User: The target is a carrier domain-containing protein from Thalassobaculum: MSAERFETVCAVVAETLDVDRAEIDADTCSATLPLWDSLAHLMIINAVEKRFDIVLPRRDAYTVRNVGELAGLVDRQLATGA
The starting nanobody is: QVQLAETGGGLVQPGGARTLSCAASESISNFVLMGWYRQAPGKPRELVAEIDRKGTTYYGDSLKGRFTISRDNAANTVNLQMNNLAPEDTALYYCNALYLRGGVSPDYWGQGTQVTVSS

Here is the predicted structure of the unmutated complex.
Amino acid sequence: MSAERFETVCAVVAETLDVDRAEIDADTCSATLPLWDSLAHLMIINAVEKRFDIVLPRRDAYTVRNVGELAGLVDRQLATGA
Amino acid sequence: QVQLAETGGGLVQPGGARTLSCAASESISNFVLMGWYRQAPGKPRELVAEIDRKGTTYYGDSLKGRFTISRDNAANTVNLQMNNLAPEDTALYYCNALYLRGGVSPDYWGQGTQVTVSS
Repeated sequence: MSAERFETVCAVVAETLDVDRAEIDADTCSATLPLWDSLAHLMIINAVEKRFDIVLPRRDAYTVRNVGELAGLVDRQLATGA
Repeated sequence: QVQLAETGGGLVQPGGARTLSCAASESISNFVLMGWYRQAPGKPRELVAEIDRKGTTYYGDSLKGRFTISRDNAANTVNLQMNNLAPEDTALYYCNALYLRGGVSPDYWGQGTQVTVSS
């Protein structure tokens, strides 16, 4: 996974939640950032899919636990959809 | 307590078609995601197809476009149309439904319905 791709995922998450990019790292999740509620999760998935022009596996997308897992899912999907 | 009931299984000849249906004890619009999984003897459970509330679908890699998932809001079912069935499709097929994550995010599974493709 490229550092650029990971950074793009973090930026999308920060933009969607309207928080500083500095508050987002691989471990960021709903427990560490309460703004990440159920609605925000759906908005984040939509924003990520739009930014990368991909469709993620739905169950995996809805059950990722943190930004690191989301970035990993994106990276795997881009690798298989090449 | 959500209950899912699969129907439509049974014995089918190779090359045949079959539609599985999953009925839920509450409105299917309450789930963010519903899907079909299968497990053949001695193999891990694998994704067949899933459909979310917006109608976005995703299919398991091994299906070669032969299967179609759809929602029927009037019947309150999620259906799996299976075409050109082969012996390797023999498995126990499970329905799954997922509530949105946000506190407790339980998913629910049906008992499964057996599809057997005879040689």
How does it sit on the target?

Expert: All structures and binding changes here are computed, not measured, and numbering runs sequentially along each chain. The binder's E50, D52, T56 and Y58, in CDR2, surround target R58, while N96 and D107 in CDR3 meet target R59. In CDR1, V32 and L33 lean on target Y62. The tip of CDR3 reaches target S38 and L42.

User: What about R to Y at position 53 with G to D at position 102?

Expert: The binder's R53 has no steady contact, and G102 makes a backbone hydrogen bond to target S38. This mutant ranks far better and becomes the working design. Y53 packs on target L42, D102 meets target D37 and bonds to the S38 backbone, and binder K54 gains a hydrogen bond to target N46. Covering a greasy leucine plausibly helps, though the mutations' shares are unknown.

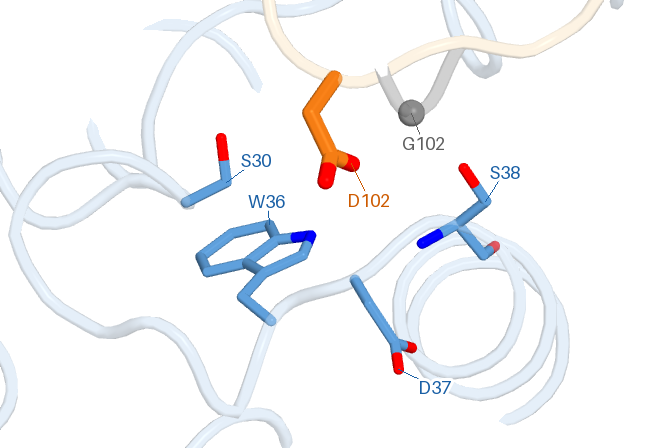
G to D at position 102 near target S30, W36, D37 and S38, with the old side chain gray, the new one orange and target residues blue. These views use one predicted model apiece and draw its polar contacts as dashes; some don't hold up in repeat predictions, and the text doesn't count them.

User: And Y to A at position 53?

Expert: Y53 rests on target L42. The predicted effect is strongly negative. Alanine makes no steady contact, probably because it is too short.

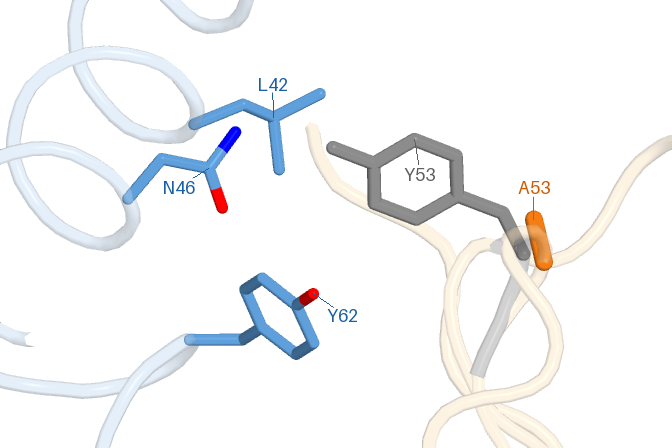
Y to A at position 53, with target L42, N46 and Y62.

User: Y to M at position 53?

Expert: This replaces the same ring on target L42, and the mutant is predicted to bind much more weakly. No reliable pose emerges, suggesting that a flexible hydrophobic chain cannot stand in for tyrosine.

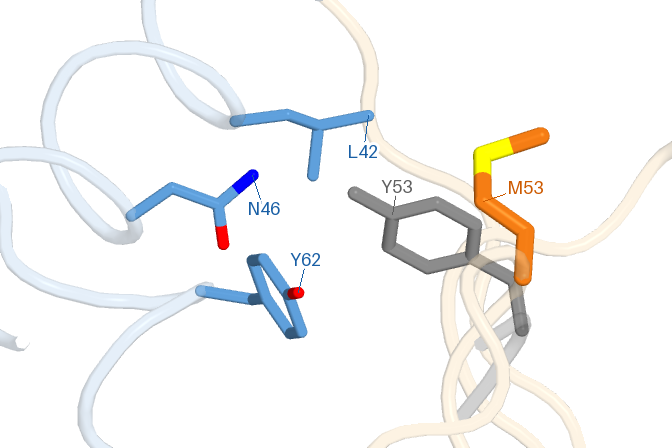
Y to M at position 53, beside target L42, N46 and Y62.

User: Y to T at position 53 with Y to Q at position 58?

Expert: Besides Y53 on target L42, this changes binder Y58, which lies along target V55 through R58 and hydrogen-bonds to Q77. It ranks far worse. The binder's placement becomes uncertain, perhaps because both broad rings are gone.

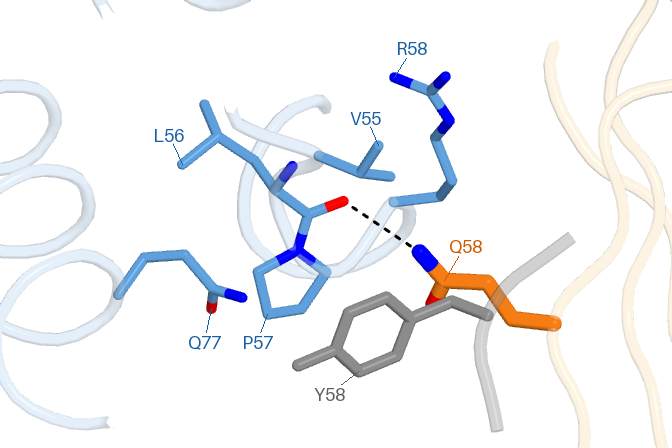
Y to Q at position 58, with target V55 through R58 and Q77.

User: Take L to F at position 33, T to V at 56, Y to F at 58 and D to S at 102.

Expert: L33 touches target R58, R59 and Y62, T56 and Y58 both meet target R58, and D102 sits by target D37 and S38. The set is predicted to destabilize the complex severely. With no dependable pose, no mutation can be singled out, although phenylalanine lacks the hydroxyl for bonding to target Q77.

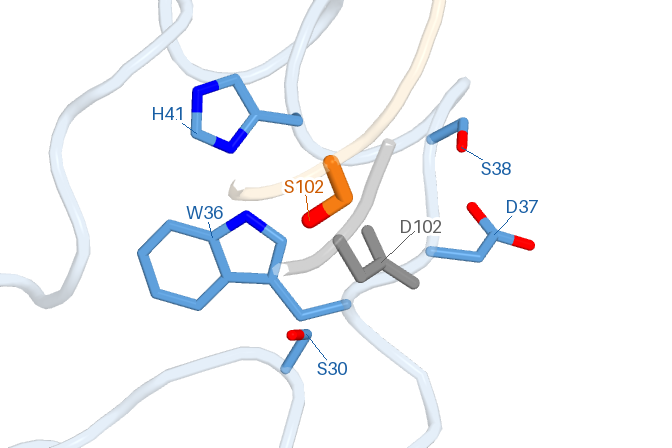
D to S at position 102, near target S30, W36, D37, S38 and H41.

User: What does S to G at position 105 do?

Expert: S105 only grazes target Y62. Predicted binding is essentially unchanged, so the working design keeps serine. Glycine has no steady contact, but there was little to lose.

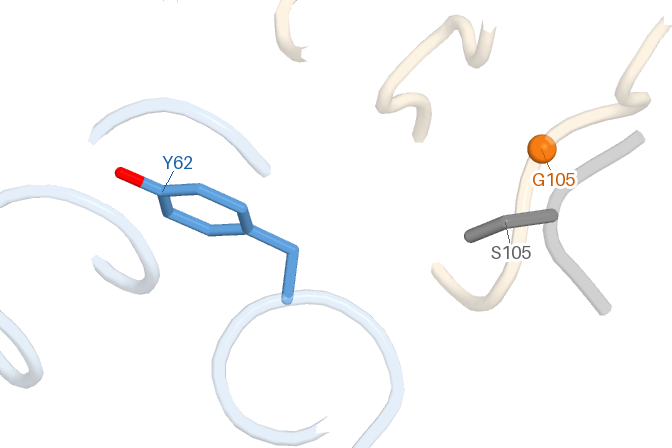
S to G at position 105, with target Y62.

User: How about V to I at position 32, T to M at 56, L to E at 100 and R to I at 101?

Expert: V32 packs on target Y62, T56 on R58, and L100 on S38, L42 and Y62, while R101 brushes S38. Together the mutations are predicted to diminish binding sharply. I32 keeps its contact, M56 hardly reaches target R58, and binder K54 loses target N46. E100 hydrogen-bonds to target S38, while I101 bonds there through its backbone and covers H41, L42 and Y62. Trading a packed leucine for a charge may be costly, but that is not isolated.

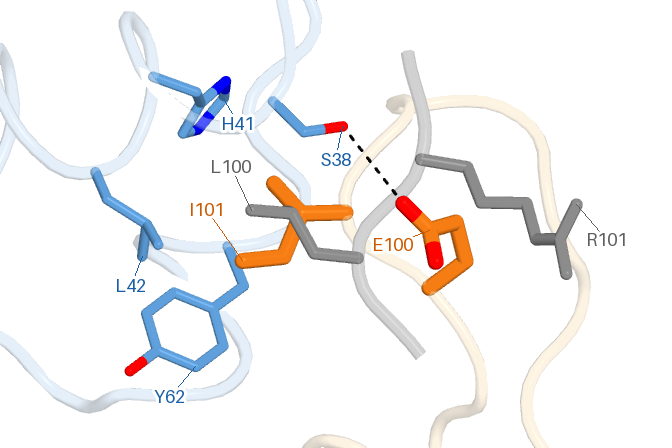
R to I at position 101 and L to E at 100, with target S38, H41, L42 and Y62.

User: And L to N at position 33, L to I at 98, R to I at 101 and P to Y at 106?

Expert: L33 lies against target R58, R59 and Y62. L98 skims target R59, Y62 and T63, R101 skims S38, and P106 has no steady partner. The predicted effect is positive, and all four enter the working design. N33 leaves target R59, which I98 and framework Y37 now pack on, while N96 loses its hydrogen bond there. I98 and S105 pack on target T63, the I101 and G103 backbones bond to target S38, and Y106 stays free. A snugger fit around R59 may explain the gain.

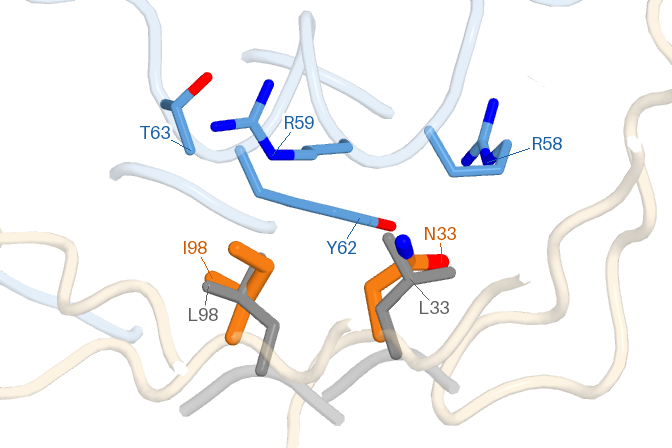
L to N at position 33 and L to I at 98, with target R58, R59, Y62 and T63.

User: I to G at position 98?

Expert: I98 packs on target R59 and T63. The mutant ranks far worse and has no trustworthy pose. Glycine probably leaves a hollow and loosens the base of CDR3.

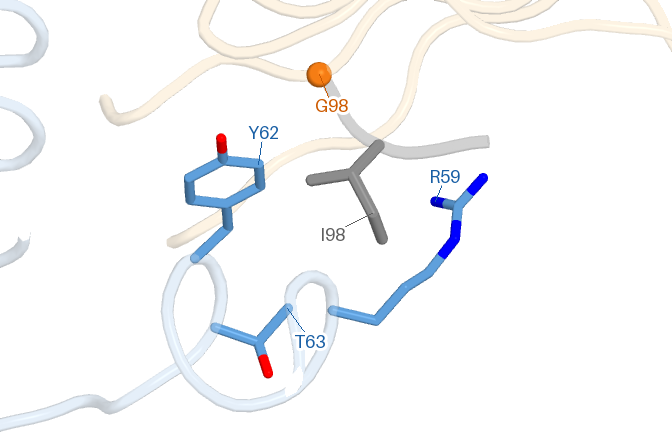
I to G at position 98, with target R59, Y62 and T63.

User: Y to F at position 53 with T to W at 57?

Expert: Y53 now touches target L42 and Y62, and T57 has no steady contact. The pair is predicted to bind more weakly. F53 keeps only L42, W57 finds no partner, and binder K54 loses target N46. The hydroxyl may help position the loop, though the tryptophan could also be responsible.

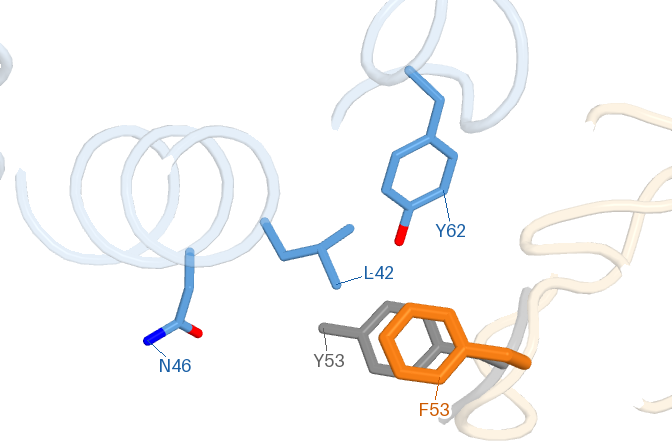
Y to F at position 53, near target L42, N46 and Y62.

User: D to N at position 107?

Expert: D107 forms a salt bridge with target R59. The predicted effect is large and negative, with no settled pose. Asparagine is similar in size but neutral, so the charge likely matters.

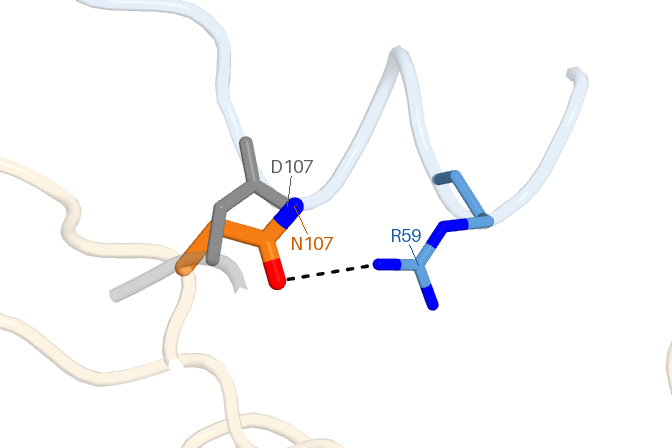
D to N at position 107, with target R59.

User: Consider S to L at position 29, N to L at 33, K to E at 54 and G to A at 103.

Expert: S29 has no steady contact, and N33 packs on target R58 and Y62. K54 bonds to target N46 near the like-charged R58, and the G103 backbone bonds to target S38. This mutant ranks far worse. L29 and E54 find no partner, while A103 adds packing on target W36, D37 and H41. L33 reaches target R59, but binder Y37 loses that contact and E50 loses its bonds to the target backbone. Those losses may outweigh the new packing.

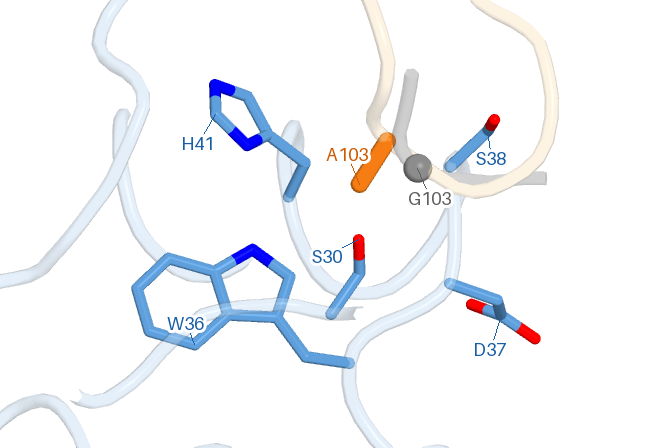
G to A at position 103, with target S30, W36, D37, S38 and H41.

User: What of D to S at position 52, Y to F at 58, N to L at 96 and D to V at 107?

Expert: D52 pairs with target R58 and hydrogen-bonds to Y62, and binder Y58 bonds to target Q77. N96 grazes target R59, which D107 pairs with. The combination is predicted to destabilize the complex greatly. No convincing pose remains, plausibly because both arginines lose their salt bridges.

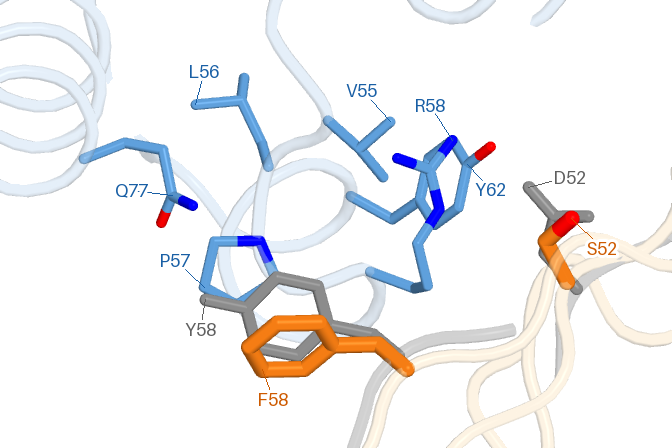
Y to F at position 58 and D to S at 52, laid onto the earlier design's pose, with target V55 through R58, Y62 and Q77.

User: E to Y at position 50?

Expert: E50 hydrogen-bonds to the backbone of target R58 and R59. Tyrosine is predicted to diminish binding heavily, and the pose is uncertain. A bulky ring probably cannot mimic a carboxylate accepting bonds from backbone amides.

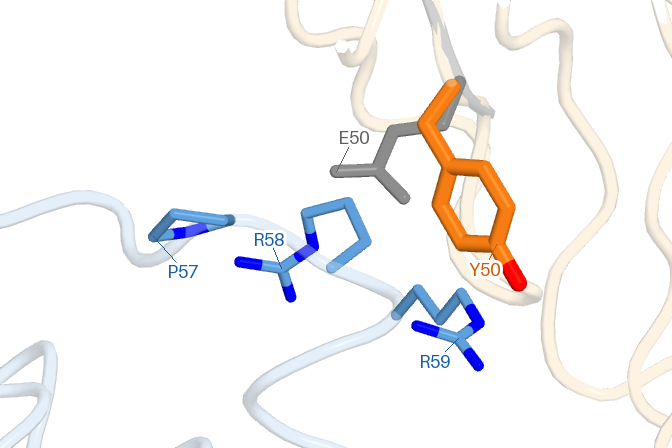
E to Y at position 50, laid onto the earlier design's pose, with target P57, R58 and R59.

User: And S to G at position 105 in the current working design?

Expert: Here S105 packs on target T63. The mutant ranks better and becomes the working design. G105 only brushes target Y62 and T63, but the backbones of D102 and G103 gain bonds to target S30 and H41, respectively. Glycine may let the loop settle closer. Its earlier neutral result suggests that the benefit depends on the mutations acquired since.

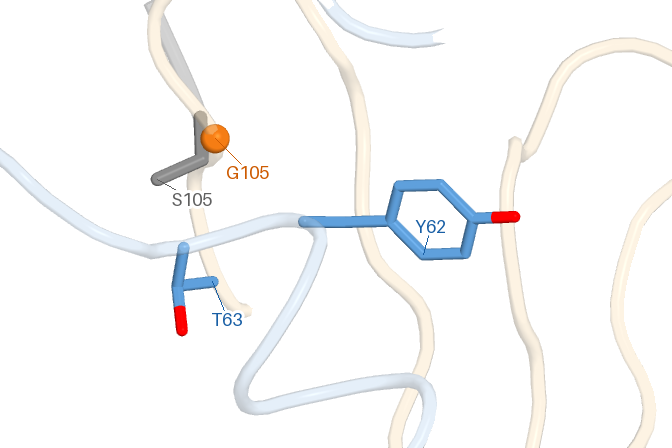
S to G at position 105, with target Y62 and T63.

User: Y to G at position 53 with I to L at 98?

Expert: Y53 packs on target L42 and Y62 and now bonds to N46, while I98 sits on target R59 and T63. Much weaker binding is predicted. L98 keeps that packing and adds target Y62, but G53 has no steady contact, and binder N33 and K54 lose target R58 and N46. The missing ring is the likelier cause, given the alanine result.

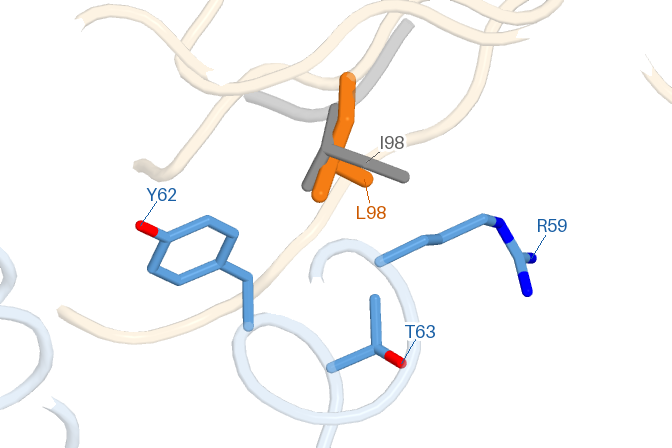
I to L at position 98, with target R59, Y62 and T63.

User: N to L at position 33 with D to R at 102?

Expert: N33 touches target R58 and Y62, and the D102 backbone bonds to target S30 and S38. The predicted effect is strongly negative. R102 keeps those bonds and L33 adds target R59, but binder E50 loses its backbone bonds and D52 its salt bridge. Disruption around target R58 seems the likely cost.

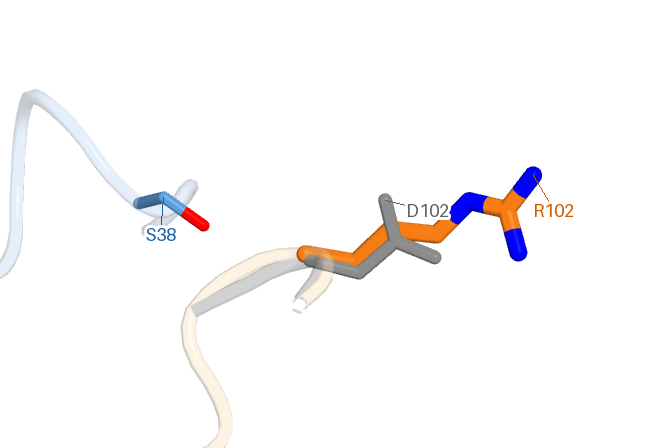
D to R at position 102, with target S38.

User: Y to V at position 53?

Expert: Y53 spans target L42, N46 and Y62. Valine ranks far worse, with no reliable pose. It is presumably too short to bridge them and cannot supply the hydrogen bond.

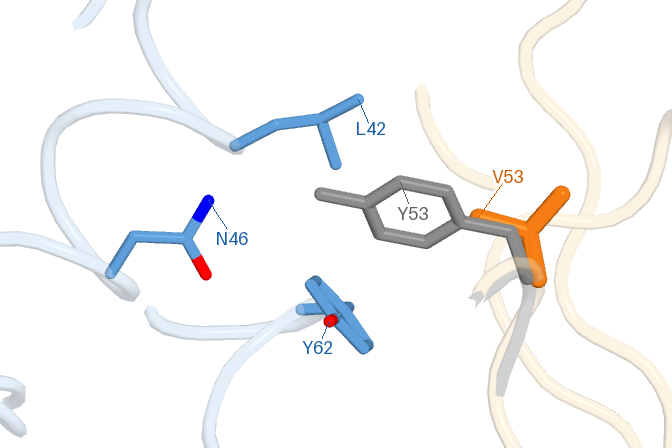
Y to V at position 53, laid onto the earlier design's pose, with target L42, N46 and Y62.

User: N to L at position 33 with N to Y at 96?

Expert: N33 rests on target R58 and Y62, and N96 lightly touches target R59. This pair is predicted to bind far more weakly. Both new residues pack on R59. Binder E50 trades its backbone bonds for a salt bridge with target R58, and D52 loses its own. Every mutant restoring L33 loses those E50 bonds, hinting at crowding, though the starting design accommodates both and the mutation never appears alone.

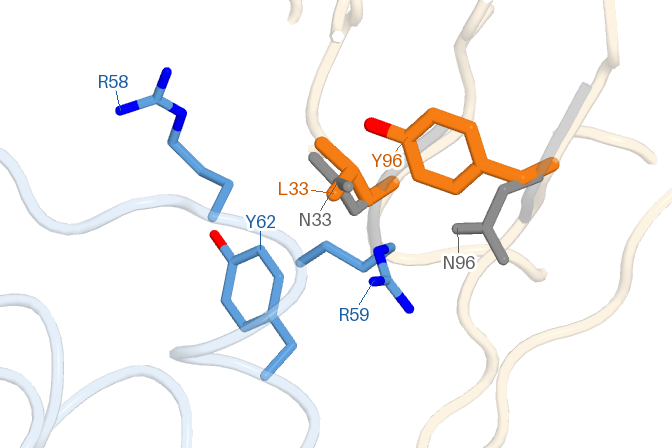
N to L at position 33 and N to Y at 96, with target R58, R59 and Y62.

User: Which design is best overall?

Expert: The working design carrying N33, Y53, I98, I101, D102, G105 and Y106 ranks far better than the start, with a confidently predicted interface. Its sequence is: QVQLAETGGGLVQPGGARTLSCAASESISNFVNMGWYRQAPGKPRELVAEIDYKGTTYYGDSLKGRFTISRDNAANTVNLQMNNLAPEDTALYYCNAIYLIDGVGYDYWGQGTQVTVSS

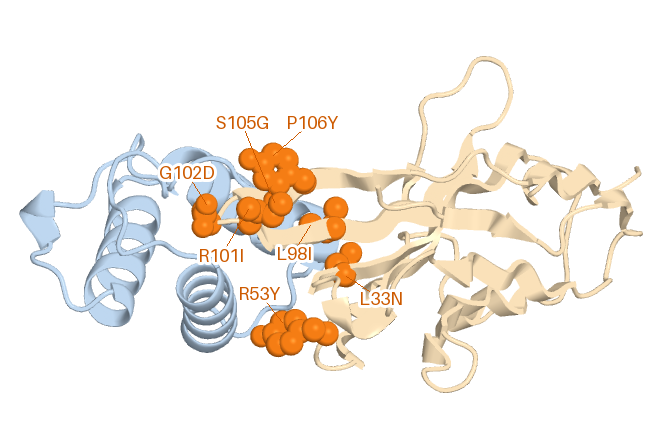
The final complex, with the target pale blue, the binder pale orange and side chains that differ from the start as orange spheres.

User: What does this target want from a binder?

Expert: The predictions favor acids around its arginines: binder E50 against the backbone of target R58 and R59, D107 paired with R59 and, on less direct evidence, D52 paired with R58. They favor tyrosine at binder position 53 over target L42, N46 and Y62, and a hydrophobic side chain such as isoleucine at 98 against target R59 and T63. Binder Y58 along target V55 through R58 and the compact N33 also look worth keeping, though they change only in combinations. The CDR3 tip holds target S30, S38 and H41 through its backbone, helped in the final setting by glycine at 105.

The predictions argue against small or non-aromatic residues at 53, glycine at 98, a neutral residue at 107 and a bulky ring at 50. Extra packing is also disfavored when it comes at the expense of the polar network around target R58.